Side-chain edits in a minibinder against an 8-oxo-dGTP diphosphatase

The surface covered by this binder brought together beta strands, neighbouring loops and the C-terminal helix of the 8-oxo-dGTP diphosphatase from a Bacteroidales bacterium. It offered aromatic and aliphatic side chains alongside exposed backbone groups.

Target sequence: MSAILRVTCAVIYDQGRVFAARRGPSGQQALKWEFPGGKIEAGETEEECLHRELAEELQMKVHIIARLQSFVHDYPGFTIELLPFFCRLLKPGHLALEHTNTGWFTPVELMGLDWAEADVALMEYVVMGLL

Starting minibinder, 94 residues: MREELEKLIEKFGVTTPEELKFHMYIAVDKTVMETPDDKLEDAIFYLSELQPIVVEVAKERFPMDEENKEVLEEIIEVFEEGKKKLEERLKALQ

Computed backbone of the complex, before any changes:
């Protein structure tokens, strides 16, 4: 009955800090923090989707270091399967085209952000690995 | 050293070499970032001792098909790059 949405996301790491981006002011997930990424389109691999979404949303290029375990979160009426990639930035800088805020956060700072519900378990996994 | 690695694998439920790579990448990077100047030789030795233990544990826990062998080689490169960074810091102090 419930649709399953397969969503890639990037855990972008630099010297003890991780990149996070804050969603825009409209919609039910408004102003929540997330790991940047998006839905896989027909005919794409997970990696192709990740690179496309980072380029479109942030003008970022990353090197994928590792595919992390998937995380599943149930909302009323649909399920999100997050497909995370641990990455490093190939070139410093970005341009946030869709997000209201972005930043590089320590583990303690990550825990203090207002995360989208689907991203909380991944954030906790990442924080535990950084500690 | 081996015991601590096995505890980490159990704690995080590490089931793939890529998950192991994630943890080793962070551990090596923390060693590079957090080692004070007067402990650089100790840190280089630590990474040199840990690296073969991680390789041994990975070979014991994961089937060594072509994909997993490639990831294992990448883990080795993580350790080599970390040691190189520490060695460069040490050289700069001399």

All structures and outcomes described here were predicted by computer, and none was checked by experiment. Each mutant was made from the parent, meaning the best design up to that point, and compared with it.

The first mutant carried Phe45Glu, in the binder's third helix, where the phenylalanine had no lasting contact with the target. Computed binding stayed about level, and the edit was dropped. The glutamate did not engage the target either, which probably explained why trading a ring for a charge mattered so little.

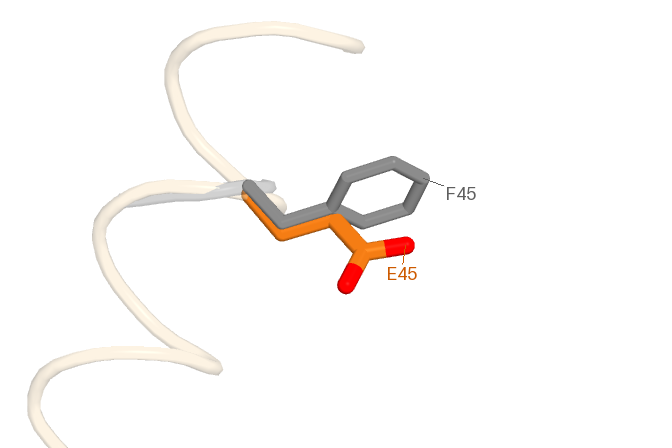
Phe45Glu, with the old side chain gray and the new one orange; target residues, blue in close-ups, are too distant to appear. Dashes in these pictures mark polar contacts in a single prediction; only those that persist from model to model count as bonds in the text.

Glu18Gln changed a second-helix residue that lay against target Ala66 and hydrogen-bonded to the backbone of target Arg67. The result was a predicted gain, and this mutant became the parent. Glutamine kept the hydrogen bond and gave up the Ala66 contact. The contacts did not explain the gain, though a neutral amide may be cheaper to shield from water than a carboxylate.

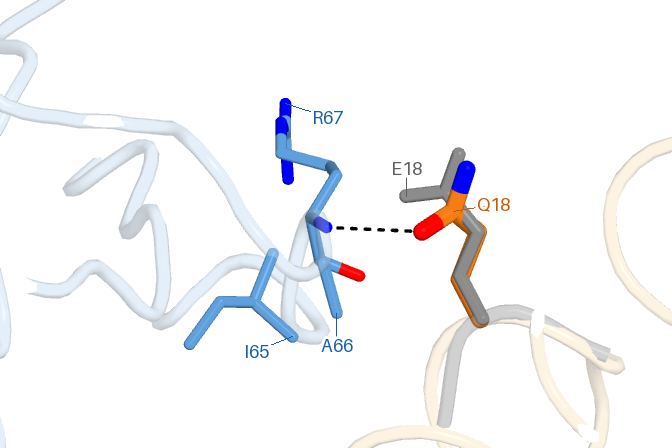
Glu18Gln beside target Ile65, Ala66 and Arg67.

The next mutant combined Phe12Leu, Glu19Leu and Glu41Leu. In the binder's first helix, Phe12 rested on target Tyr125, Met128 and Gly129. Glu19, in the second, only grazed target Arg67, Gln69 and Tyr125, and Glu41, in the third, had no stable partner on the target. Computed binding went up, and all three edits passed into the new parent.

Binder Leu12 touched target Met128 and formed a backbone hydrogen bond to target Tyr125, while Leu41 stayed out of the interface. Leu19 settled against target Leu68, Gln69 and Tyr125. Nearby, binder His23 gained packing and a hydrogen bond with that tyrosine, and binder Gln18 leaned on target Arg67. Better nonpolar packing was a plausible cause, but this mutant alone could not divide the credit.

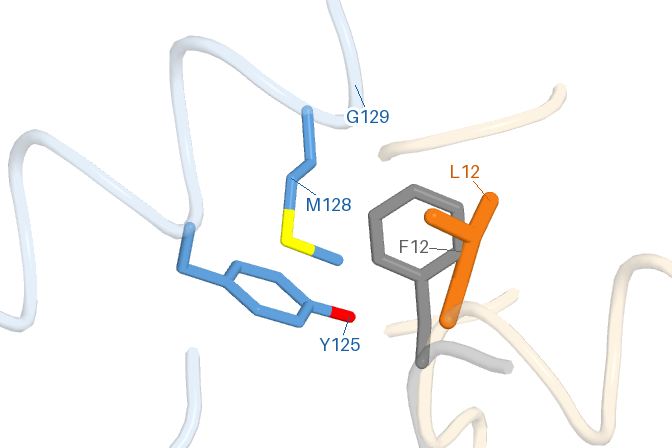
Phe12Leu with target Tyr125, Met128 and Gly129.

Lys21Phe, Tyr25Leu and Ile26Leu came together in the second helix. Lys21 had touched target Ile65 and bonded to its backbone, Tyr25 had covered target Tyr13, Ile65 and Phe86, and Ile26 had met target Tyr13, Phe86, Gly129 and Leu130. The predicted loss was large. No reliable bound arrangement emerged, so the cause could not be traced, but extra hydrophobicity was evidently not enough.

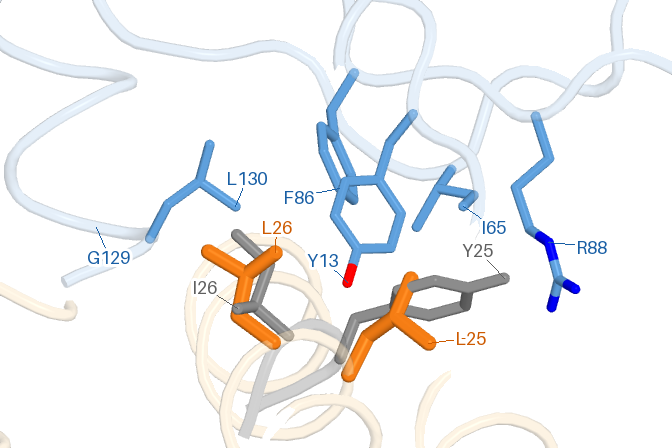
Ile26Leu and Tyr25Leu near target Tyr13, Ile65, Phe86 and Leu130.

Another mutant joined Gln18Tyr, Lys21Phe and Met33Leu. The original residues had contacted target Arg67, Ile65 and Gln15, respectively. It badly underperformed in silico and could not be placed on the target with confidence. Replacing two hydrogen-bond partners of the target backbone with bulky rings may have contributed.

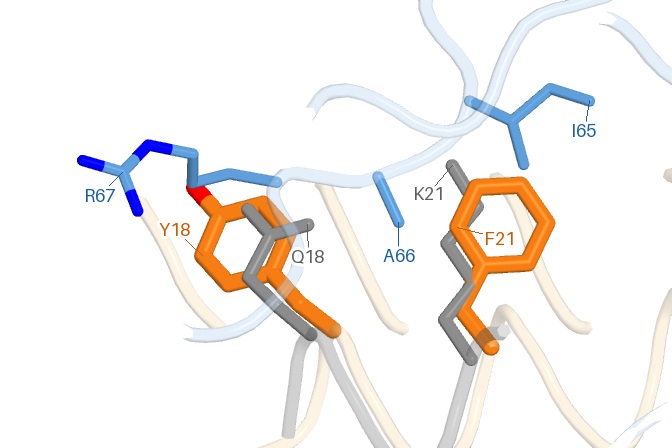
Gln18Tyr and Lys21Phe alongside target Ile65, Ala66 and Arg67.

Leu12Arg, Phe22Met and Tyr25Lys replaced the leucine beside target Met128 and two second-helix rings. Binder Phe22 had sat on target Leu68, Phe86 and Tyr125, and Tyr25 on target Tyr13, Ile65 and Phe86. Computed binding fell steeply, and the model of the complex was too uncertain to read. The largely nonpolar patch around target Phe86 may have been poorly served by a flexible chain and a charge.

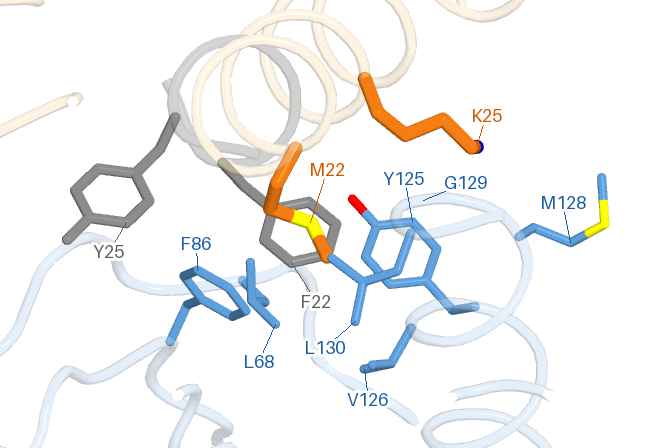
Phe22Met and Tyr25Lys with target residues including Leu68, Phe86 and Tyr125.

Leu12Phe and Phe22Val were then tried with Asp29Glu. Besides the contacts of Leu12 and Phe22 just described, this involved a second-helix aspartate that touched and hydrogen-bonded to target Tyr13. A large predicted loss followed. Val22 reached only target Phe86, and Phe12 lay on target Gly129 and Leu131. Glu29 still touched target Tyr13 but bonded instead to the backbone of target Gln15, close to the like charge of target Asp14. Binder Gln18 also let go of target Arg67. Thinner packing and charge repulsion could both have played a part.

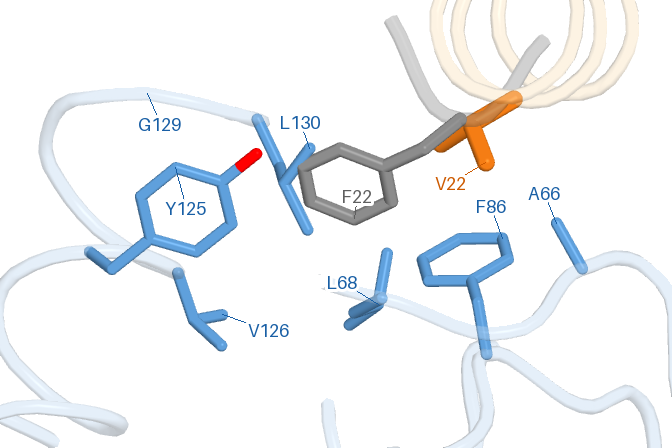
Phe22Val amid target residues including Leu68, Phe86 and Tyr125.

The combination of Leu12Arg, Lys21Phe and Ile26Val altered residues resting on target Met128, Ile65 and the Phe86 patch, respectively. It underperformed the parent by a wide margin in silico. Arg12 touched target Tyr125 and Met128 and bonded to the tyrosine's backbone. Phe21 stayed on target Ile65 without a hydrogen bond, and the shorter Val26 retained only target Phe86 and Leu130. Binder Gln18 lost its bond to target Arg67 too, suggesting a looser hold on that strand, though no single edit could be blamed.

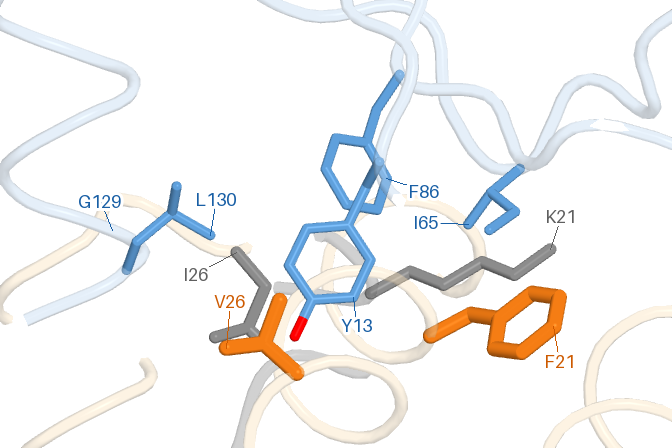
Ile26Val and Lys21Phe with target Tyr13, Ile65, Phe86, Gly129 and Leu130.

Leu12Gly removed the side chain that touched target Met128. Computed binding hardly moved, and the parent kept its leucine. Glycine preserved the backbone hydrogen bond to target Tyr125, while binder His23 shifted its packing from that tyrosine to target Met128. The leucine side chain therefore seemed dispensable, perhaps because a neighbour could cover for it.

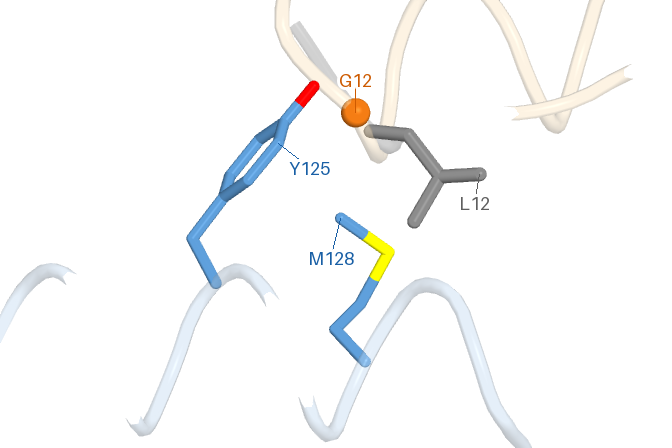
Leu12Gly next to target Tyr125 and Met128.

Gln18Arg exchanged the amide that lay against target Arg67 and bonded to its backbone. Computed binding went down sharply. The new arginine merely brushed target Ala66 and Arg67, and binder Ile26 lost touch with target Tyr13. A long, positive side chain probably could not reproduce the bond that both glutamate and glutamine had made, especially beside another arginine.

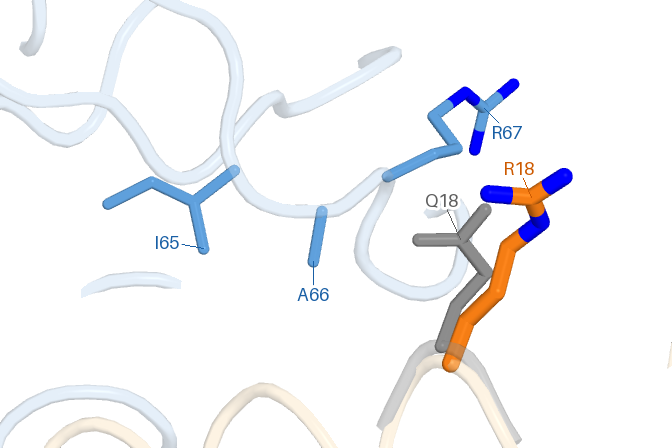
Gln18Arg beside target Ile65, Ala66 and Arg67.

Leu19Glu restored the starting residue where leucine had contacted target Leu68, Gln69 and Tyr125. This brought a predicted loss. Glutamate hydrogen-bonded to both the side chain and backbone of target Gln69, but it left the other two residues, and binder Leu12 and His23 lost their bonds to target Tyr125. New polar contacts apparently did not repay the lost packing, which supported a role for Leu19 in the earlier gain.

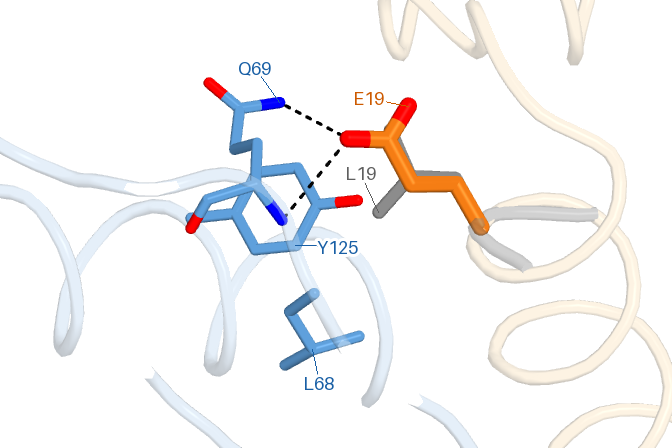
Leu19Glu with target Leu68, Gln69 and Tyr125.

Leu19Tyr put a ring in the same spot among target Leu68, Gln69 and Tyr125. The mutant underperformed heavily in silico. Of those partners only Tyr125 remained, and binder His23 lost both its bond and its packing there. The ring was probably too bulky for the space that leucine had filled.

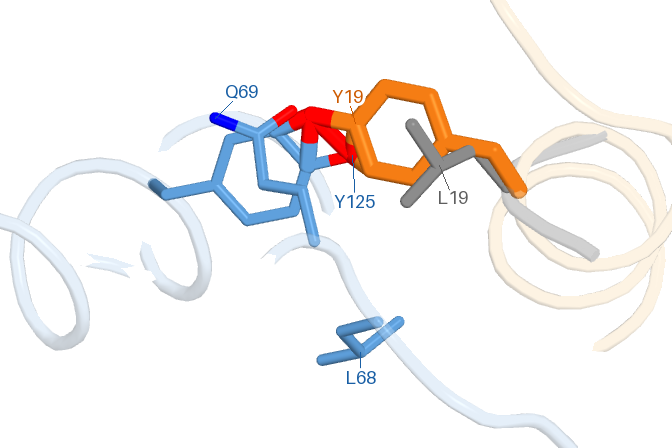
Leu19Tyr near target Leu68, Gln69 and Tyr125.

Gly13Phe enlarged a binder loop residue that only skimmed target Tyr125. Predicted binding was essentially unchanged, and the edit was not kept. Phenylalanine made no closer contact, so the added nonpolar surface apparently went unused.

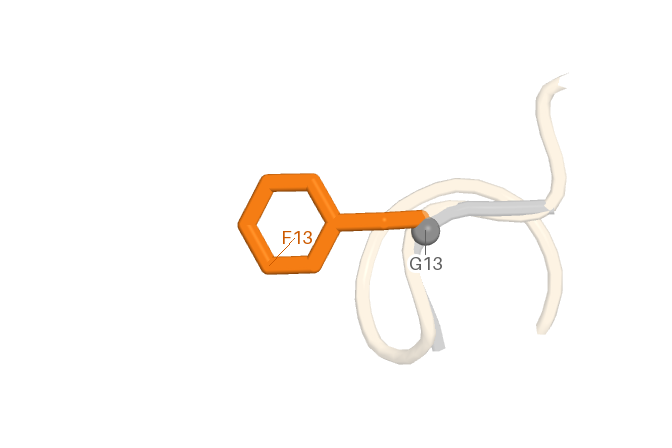
Gly13Phe, with no target residue near enough to be drawn.

Leu19Glu was also combined with His23Phe and Val57Leu. Binder Leu19 and His23 had shared target Tyr125, the histidine through a hydrogen bond as well as packing, while Val57 in the third helix had no regular target contact. Computed binding went down. Glu19 again bonded to target Gln69, Phe23 lay on target Tyr125 and Gly129, and Leu57 remained unengaged. Neither binder position 12 nor 23 now bonded to that tyrosine. Since Leu19Glu alone also gave a loss, the effect of the other edits was unclear.

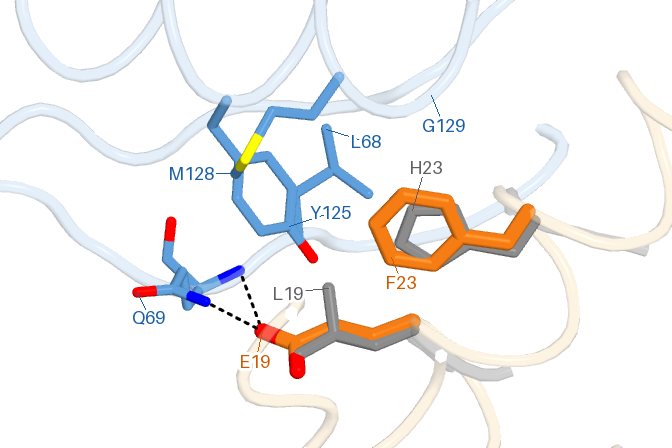
Leu19Glu and His23Phe with target Leu68, Gln69, Tyr125, Met128 and Gly129.

Leu19Ala, His23Met and Tyr25Trp changed those same two partners of target Tyr125, plus the ring spanning target Tyr13, Ile65 and Phe86. There was a large predicted loss, with no trustworthy bound structure to inspect. A gap at binder position 19 or crowding at 25 was possible, but neither could be established.

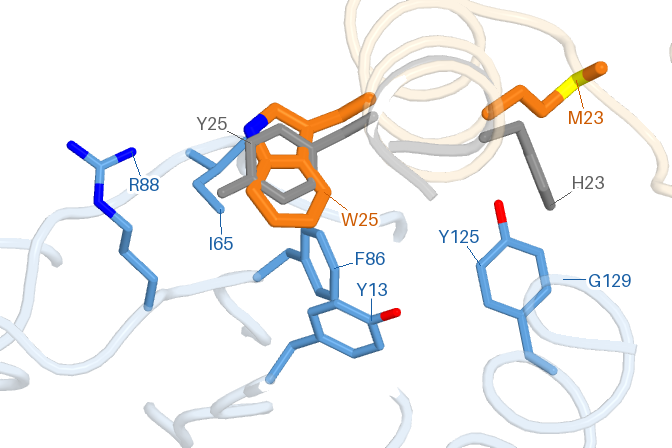
Tyr25Trp and His23Met near target Tyr13, Ile65, Phe86 and Tyr125.

Leu19Gly stripped away the side chain that met target Leu68, Gln69 and Tyr125. This mutant underperformed in silico. Glycine scarcely reached target Tyr125, and binder Leu12 and His23 both lost their hydrogen bonds to it. Unlike the leucine at position 12, this one seemed to supply needed packing and to steady the contacts around it.

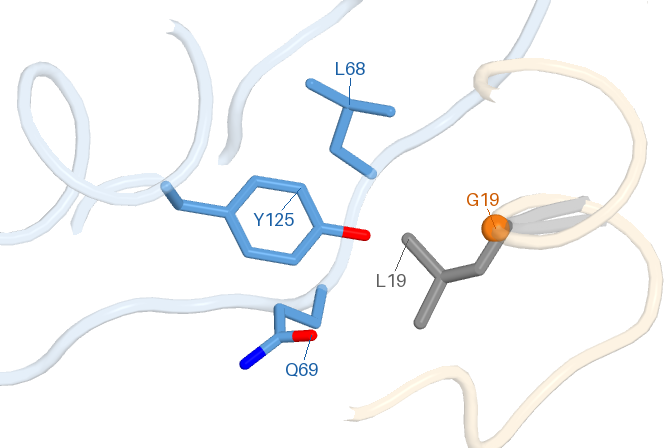
Leu19Gly beside target Leu68, Gln69 and Tyr125.

The best design overall was the third mutant, carrying Phe12Leu, Glu18Gln, Glu19Leu and Glu41Leu. It outperformed the starting design in silico, and its interface was predicted with confidence.

Final sequence: MREELEKLIEKLGVTTPQLLKFHMYIAVDKTVMETPDDKLLDAIFYLSELQPIVVEVAKERFPMDEENKEVLEEIIEVFEEGKKKLEERLKALQ

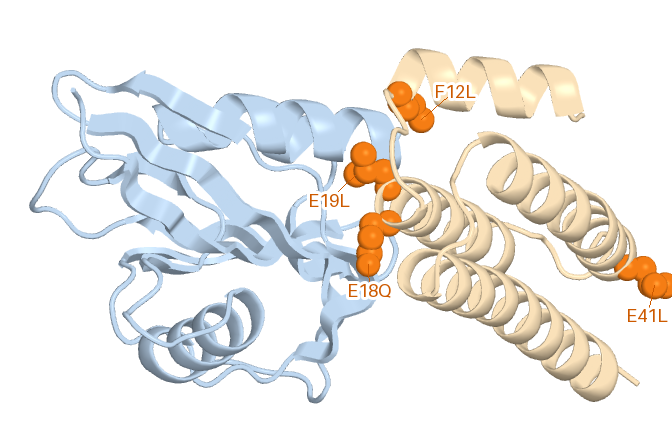
The final complex, with the target pale blue, the binder pale orange and the side chains that differ from the start as orange spheres.

The predictions favored an interface carried by the binder's second helix. Single edits gave the clearest preferences: a neutral glutamine at 18 to bond with the backbone of target Arg67, and a medium-sized aliphatic leucine at 19 against target Leu68, Gln69 and Tyr125. Arginine at 18 was best avoided, as were glutamate, glycine and especially tyrosine at 19.

Combined edits suggested, less firmly, keeping the binder's aromatic Phe22 and Tyr25 and branched Ile26 over the patch around target Phe86. They also favored retaining polar Lys21, His23 and Asp29 for hydrogen bonds to the target's Ile65 backbone, Tyr125 and Tyr13, respectively. Single edits at binder positions 12, 13 and 45 made little difference. Overall, the models preferred nonpolar side chains that fitted the surface while leaving the surrounding hydrogen bonds intact.